# Recognizing exposed leucines among charged residues on a nucleotidyl transferase domain

A hydrophobic patch ringed by charges poses a double problem: a partner must cover the nonpolar side chains without stranding polar groups away from water. The target here, a bacterial polymerase nucleotidyl transferase domain-containing protein, presents such a site to a 67-residue helical minibinder.

Target sequence: MEKARIELPKDKIADFCKKWKVQEFALFGSVLRDDFMPESDVDVLVDFEPDARRSLLDIGTMVDDLQKIFGREVDLLTRKAVEQSRNYIRRKEILSSIEVVYVA

Starting binder: QSYRDRLLAMSPDELRRFLRNLRRMLENIGDDVIVDDAIARKMVEIAENEPDLDRAIAELLAYLRAQ

Backbone model:
């Protein structure tokens, strides 16, 4: 069952994932909870395919693409960044409470 | 060169959005993002150290034009 508090444009999300070689796309944070507000950011977790080449310019463009798709501010995290985080409480909270939207 | 050319082709509004997005995710990128290019490293430095986006844009453009 879908937990997201917004309509999910799954075709556009799939196109985004193919464009950027994302093998798993998930939502986390307030968008999955009752405290999600009309002005809330959408928190997105992406896991890249192993052979994807990603520059900082690519990452910034990805956020811009997502903001157009969702029509609001998006916070983008990569799975590797979350897994490498020394903030173990935040890491555990994020990884234990995701909704997967796309798998390659 | 590709970073330089792509950044210089952006409008001021595109650069502002790009740098704002970069700041929001600087703590959120891992080793799956390539940051070994001098321009990429300079962008991170500017985004972290110059809170005024207009100044950050001006600093980045000055750096790129000097390359």
């Amino acid at each position: 069952m879908e937990k997201a508090r917004i309509e999910l444009p799954k075709d556009k999300i799939a196109d985004f994932c193919k464009k950027w070689k994302v093998q798993e796309f998930a939502l986390f944070g307030s968008v999955l909870r009752d405290d999600f507000m009309p002005e809330s950011d959408v928190d997105v977790l992406v896991d890249f395919e192993p052979d994807a080449r990603r520059s900082l310019l690519d990452i910034g463009t990805m956020v811009d693409d997502l903001q157009k798709i969702f029509g609001r501010e998006v916070d983008l995290l990569t799975r590797k960044a979350v897994e490498q985080s020394r903030n173990y409480i935040r890491r555990k909270e994020i990884l234990s409470s995701i909704e997967v939207v796309y798998v390659a | 060169q590709s970073y330089r050319d792509r950044l210089l082709a952006m409008s001021p509004d595109e650069l502002r959005r790009f740098l704002r997005n970069l700041r929001r995710m600087l703590e959120n990128i891992g080793d799956d993002v390539i940051v070994d290019d001098a321009i990429a490293r300079k962008m991170v430095e500017i985004a972290e150290n110059e809170p005024d986006l207009d100044r950050a844009i001006a600093e980045l453009l000055a750096y790129l034009r000097a390359q």

A target helix displays Leu56, Leu57, Ile59 and Val63, with Asp58, Asp64, Glu73 and Asp75 nearby. The binder meets it with its first two helices and the loop that follows them.

All structures and binding changes described here are computed, and none is confirmed by measurement. Each design is compared with the parent sequence, meaning the best one so far.

## 1. Y3V and R24S

In binder helix 1, Tyr3 rests against target Ser55 and Leu57; in helix 2, Arg24 forms salt bridges with target Asp41, Glu73 and Asp75. Predicted binding is about the same, and the parent stays. Val3 still reaches Leu57, and Ser24 hydrogen-bonds to Asp75. A new salt bridge from binder Asp36 to target Arg53 may offset the lost ones.

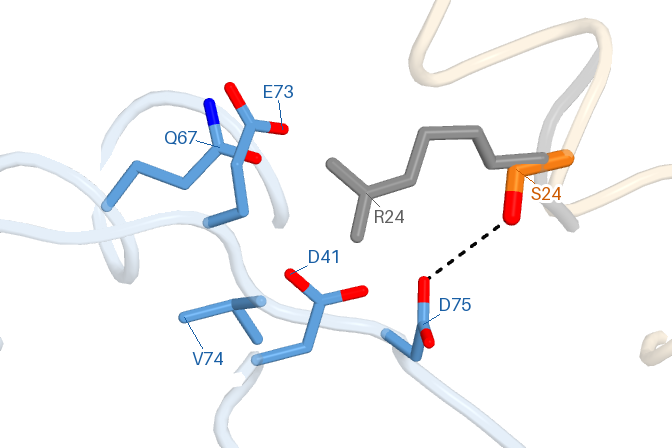
R24S near target Asp41, Glu73 and Asp75, with the old side chain gray, the new one orange and target residues blue. Only one of the repeated predictions is pictured each time, with dashes for its possible hydrogen bonds; a bond that most other predictions lack is treated as absent in the text.

## 2. N21V, L26K, G30P and M43Q

In binder helix 2, Asn21 touches target Val63, while Leu26 has no steady partner. Loop residue Gly30 grazes target Thr78, Ala81 and Gln84, and Met43 in helix 3 grazes target Leu56. The design is predicted to bind more tightly and becomes the parent sequence.

Val21 offers Val63 a nonpolar neighbor, and Pro30 lies against target Thr78, Lys80 and Ala81. Lys26 and Gln43 add no contacts. Better hydrophobic matching or a stiffer loop could contribute, but this design cannot separate the four replacements.

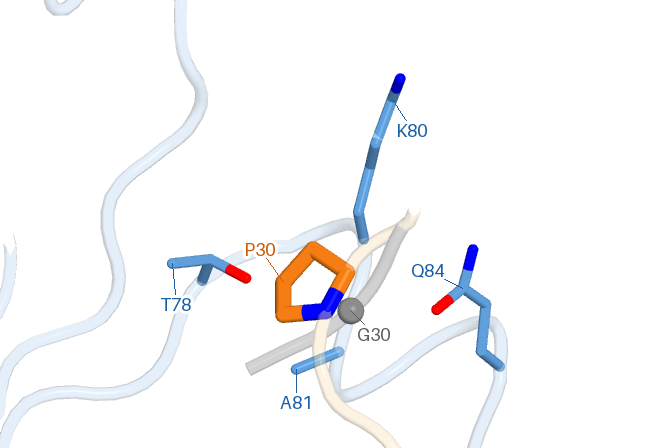
G30P beside target Thr78, Lys80, Ala81 and Gln84.

## 3. R17E and R20M

Both arginines lie in binder helix 2. Arg17 pairs with target Asp64 and Glu73 and touches Val63 and Gln67; Arg20 pairs with target Asp41 and Glu73. The calculation finds little difference, so neither replacement is kept.

Glu17 sits near the like-charged Asp64, and Met20 has no steady contact. The binder shifts, however, bringing its Met10, Arg24 and Asn28 to target Leu57, Glu73 and Leu77 respectively, which may compensate.

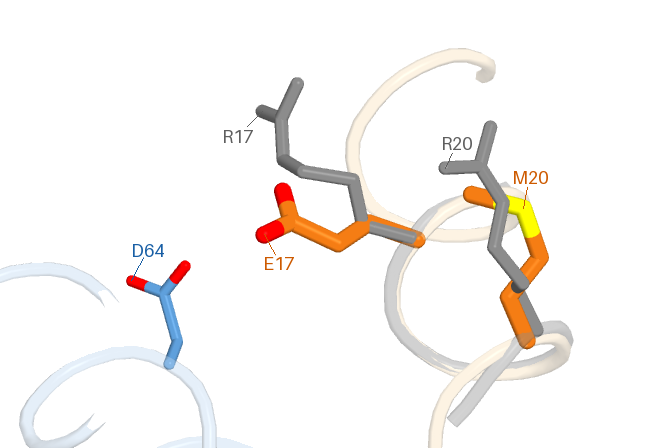
R17E and R20M near target Asp64, with the old binder laid onto the new pose.

## 4. P30G

Binder Pro30 contacts target Thr78, Lys80 and Ala81. Restoring glycine leaves predicted binding essentially unchanged, and proline stays. Gly30 only skims the surface, but binder Asn28 and Asp31 gain hydrogen bonds to target Ser85 and Gln84. Proline alone therefore seems unlikely to explain the gain in design 2.

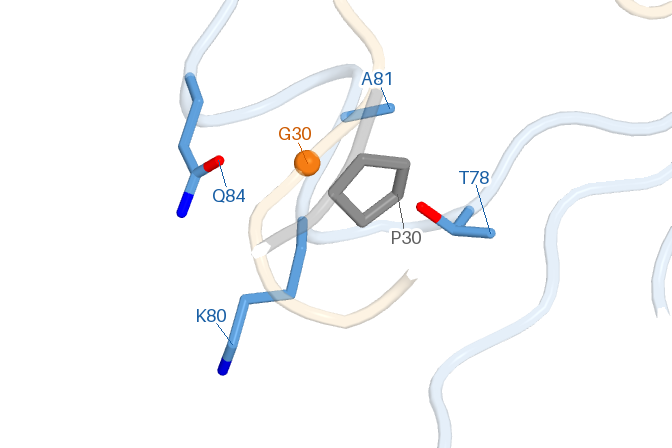
P30G beside target Thr78, Lys80, Ala81 and Gln84.

## 5. Y3F, F18M, D31R and V33Y

Binder Tyr3 touches target Leu57, and Phe18 in helix 2 covers target Leu56, Leu57 and Gly60. In the binder loop, Asp31 brushes target Gln84 and Val33 meets target Leu56 and Ile59. The combination is predicted to weaken binding and is dropped. No reliable complex emerges, so the cause is uncertain; losing the ring at 18 or crowding position 33 are both plausible.

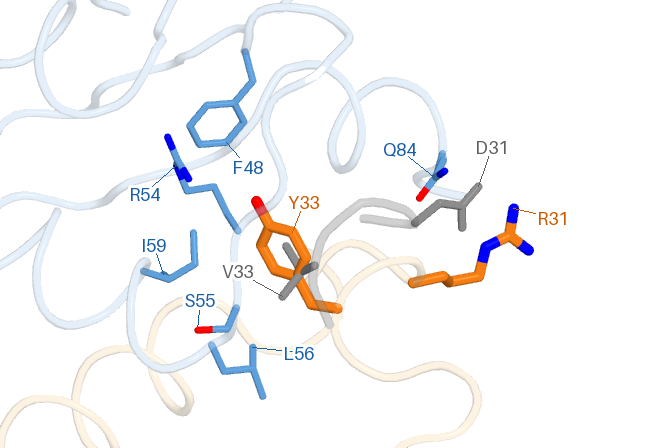
V33Y and D31R with target Phe48, Arg54, Leu56, Ile59 and Gln84.

## 6. E14Q, R17W, D32M and V44A

Binder Glu14 lies near target Asp64, a salt-bridge partner of binder Arg17. Loop residue Asp32 pairs with target Arg54 and Lys80, and Val44 in helix 3 grazes target Leu56. The calculation disfavors this design, leaving the parent in place. Its binding geometry is unresolved. Removing salt bridges from two regions at once might be costly, as might the bulk of tryptophan.

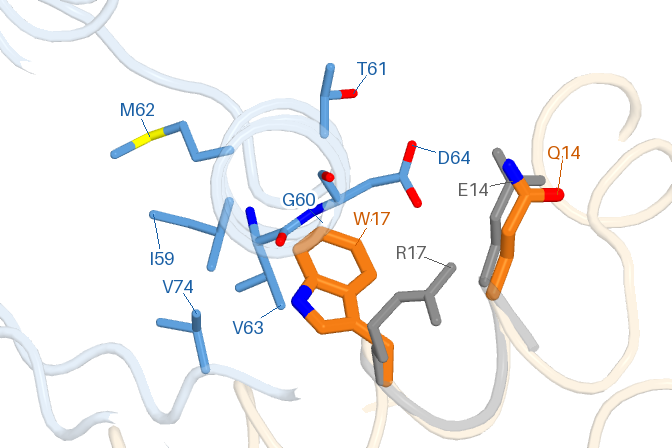
R17W and E14Q near target Gly60, Val63 and Asp64, with the variant laid onto the earlier design's pose.

## 7. L22F and N28D

Leu22 in binder helix 2 contacts target Leu56, and loop residue Asn28 lies against target Ala81 and Ser85. This design is predicted to bind more weakly and is set aside. It cannot be placed on the target with confidence. One possibility is that aspartate, charged and lacking the amide's hydrogen-bond donor, suits these uncharged neighbors poorly.

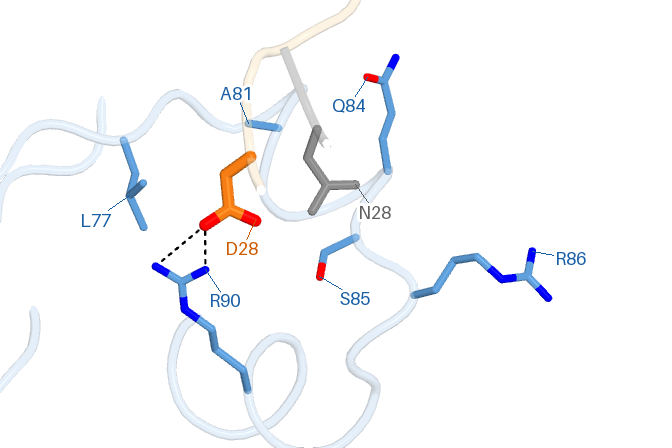
N28D among target Leu77, Ala81, Gln84 and Ser85.

## 8. R6W and R24K

Arg6 in binder helix 1 lies along target Leu57, and binder Arg24 forms a salt bridge with target Asp75. Predicted binding is much weaker, and the parent stands. There is no dependable model of the new contacts. Since serine at 24 is tolerated in design 1, suspicion leans toward the bulky Trp6, though neither replacement is tested alone.

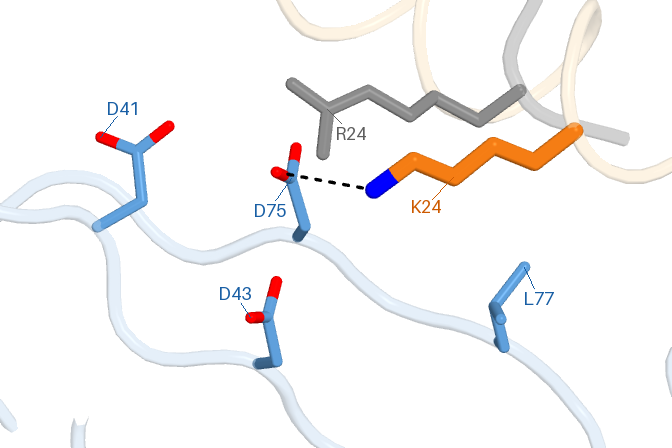
R24K near target Asp41, Asp43, Asp75 and Leu77.

## 9. R6Q and F18M

Binder Arg6 and Phe18 both touch target Leu57, and Phe18 also reaches target Leu56 and Gly60. The pair is disfavored by the calculation and discarded, with its placement uncertain. Both designs containing Met18 fare worse, hinting that a flexible chain covers the leucines less well than a ring, but each carries other changes.

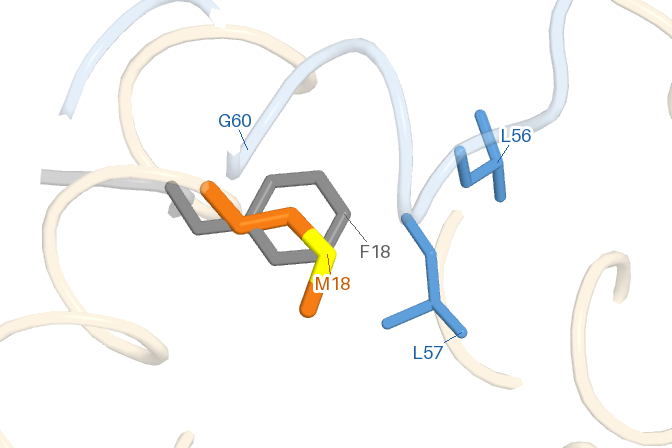
F18M beside target Leu56, Leu57 and Gly60.

## 10. Y3K, R20L, L22I and P30A

Binder Tyr3 and Leu22 touch target Leu57 and Leu56 respectively. Arg20 pairs with target Asp41 and Glu73, and Pro30 meets target Thr78, Lys80 and Ala81. Weaker binding is predicted, so the parent is retained. No trustworthy structure explains why. A charge beside Leu57, or a β-branched side chain at helical position 22, could be unfavorable.

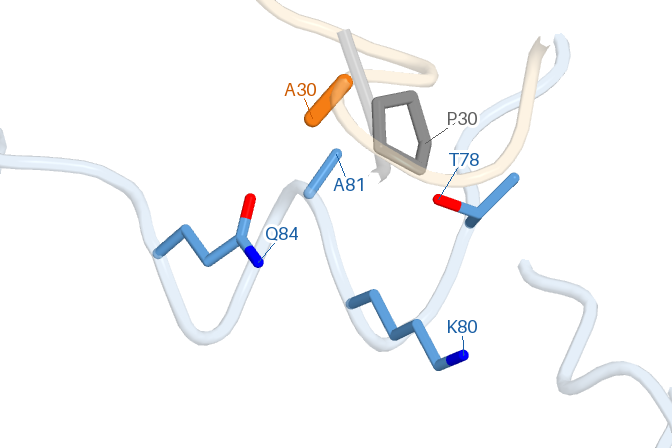
P30A beside target Thr78, Lys80, Ala81 and Gln84.

## 11. R17K and R24F

Binder Arg17 pairs with target Asp64 and Glu73, and Arg24 with target Asp75. These replacements are predicted to weaken binding and are not adopted. The new contacts cannot be assigned. Lysine preserves the charge at 17, whereas phenylalanine at 24 might screen a carboxylate from water without offering it a hydrogen bond.

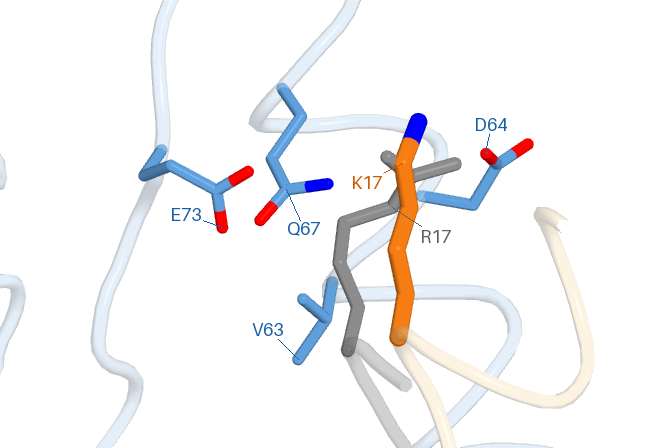
R17K near target Val63, Asp64, Gln67 and Glu73.

## 12. L22F and A40F

Binder Leu22 contacts target Leu56, which Ala40 in helix 3 only just reaches. The calculation favors this design, and it becomes the parent sequence.

Phe22 keeps the Leu56 contact, while Phe40 touches it only lightly. Binder Arg6 gains a hydrogen bond to target Ser55 and a salt bridge with target Asp58. The two rings may fill space around Leu56 and adjust the fit. L22F also appears in design 7, so its accompanying replacement evidently matters.

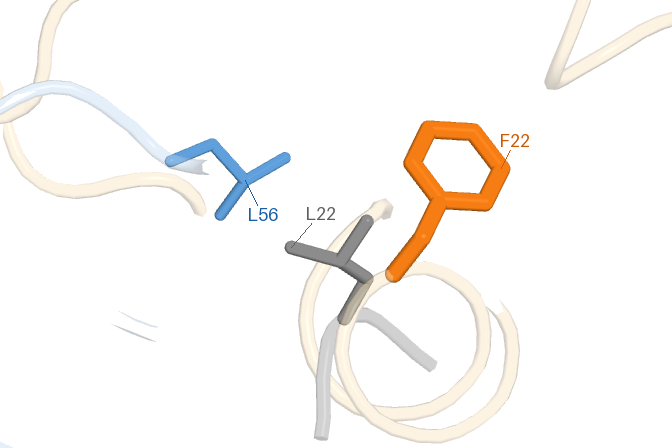
L22F beside target Leu56.

## 13. P30E and I34V

In the binder loop, Pro30 touches target Lys80 and Ala81. Ile34 lies along target Arg53, Arg54 and Ser55, with backbone hydrogen bonds to target Arg54 and Leu56. The design is predicted to bind far more weakly and is dropped.

Glu30 merely brushes target Gln84, and Val34 holds no steady contact. Because glycine is tolerated at 30, loss of the backbone pairing is the likelier cause, although glutamate could also disturb the loop.

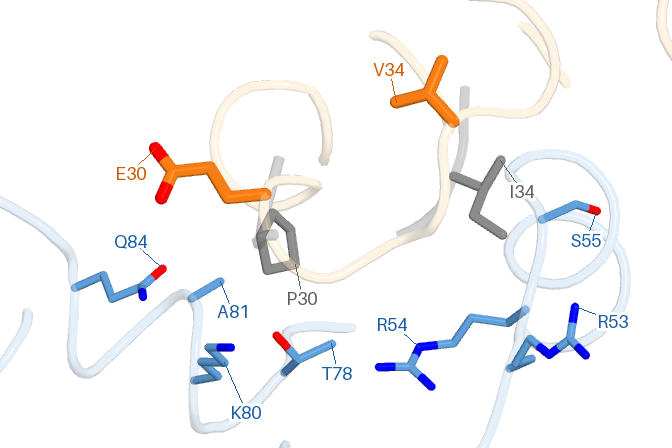
P30E and I34V with target Arg53, Arg54, Ser55, Lys80 and Ala81.

## 14. E27D and V33I

In the same loop, Glu27 has no lasting target contact and Val33 touches target Leu56. The replacements are predicted to strengthen binding, and both are carried forward. Asp27 also lacks a partner, while Ile33 reaches target Arg54, Leu56 and Ile59. Its extra carbon probably improves the fit, though an indirect effect of Asp27 cannot be excluded.

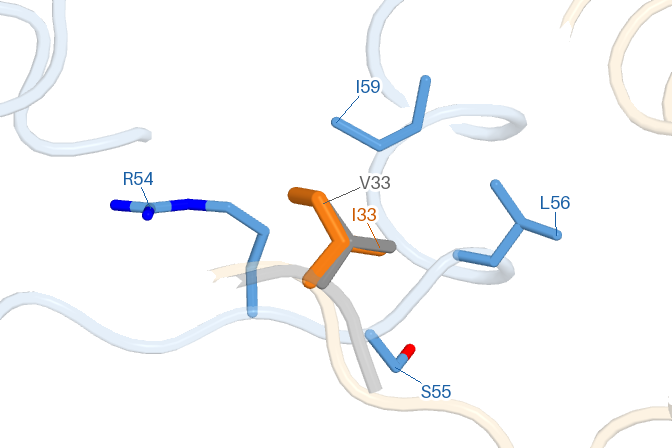
V33I among target Arg54, Ser55, Leu56 and Ile59.

## 15. R17Y and F18W

Binder Arg17 forms a salt bridge with target Asp64, and Phe18 covers target Leu56 and Leu57. The calculation strongly disfavors the design, and the parent remains.

Locally the contacts look ample: Tyr17 hydrogen-bonds to target Asp64 and Gln67, and Trp18 adds target Gly60. However, binder Ile34 loses packing against target Arg54 and Ser55, and binder Asn28 loses its hydrogen bond to target Ala81. The bulky rings may unsettle the loop's fit.

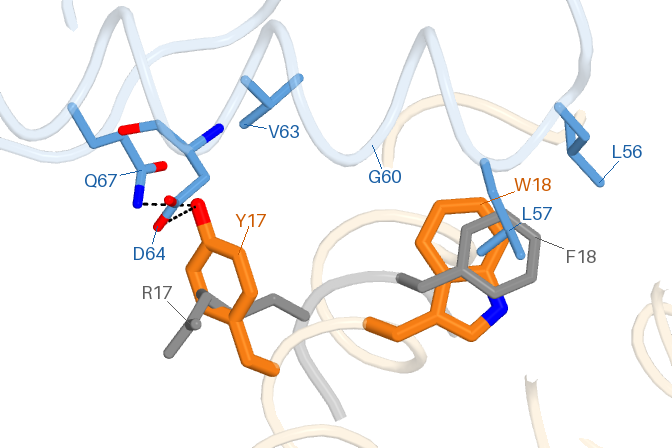
F18W and R17Y with target Leu56, Leu57, Gly60, Asp64 and Gln67.

## 16. I57S

Binder Ile57, in helix 4, makes no steady contact with the target. Tighter binding is predicted, and the replacement is kept. Ser57 has no target partner either, so the contacts do not explain the result.

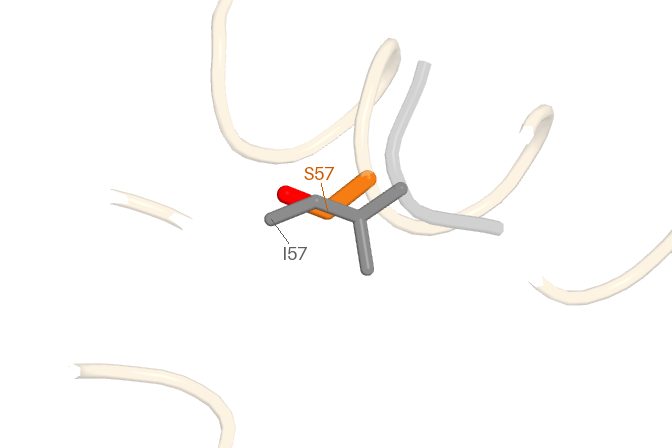
I57S, with no target residue close enough to be drawn.

## What the site asks of a binder

Design 16 is the best overall. It carries N21V, L22F, L26K, E27D, G30P, V33I, A40F, M43Q and I57S, and is predicted to bind far more tightly than the starting binder, with a confidently modelled interface.

Final binder: QSYRDRLLAMSPDELRRFLRVFRRMKDNIPDDIIVDDAIFRKQVEIAENEPDLDRASAELLAYLRAQ

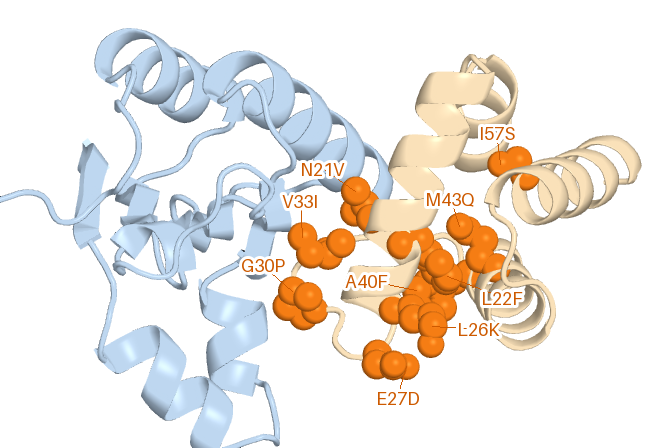
The whole final complex, with the target pale blue, the binder pale orange and side chains that differ from the start as orange spheres.

The predictions favor a nonpolar enclosure for target Leu56, built from binder Phe18, Phe22, Met25, Ile29, Ile33, Val35 and Phe40. Binder Tyr3, Arg6, Leu7 and Phe18 cover target Leu57, and the compact Val21 meets target Gly60 and Val63. In the loop they favor keeping Ile34, whose backbone pairs with that of target Arg54 and Leu56.

At the rim, the favored design matches charges: binder Arg6, Arg17 and Arg24 face target Asp58, Asp64 and Glu73, and binder Asp32 faces target Arg54. Some rim salt bridges can be lost at little predicted cost when other contacts form.

The calculation disfavors designs with aromatic residues in place of those arginines, methionine or tryptophan at 18, aspartate at 28, tyrosine at 33, or glutamate at 30 with valine at 34. Each of these appears only alongside other replacements, so none is individually shown to be harmful.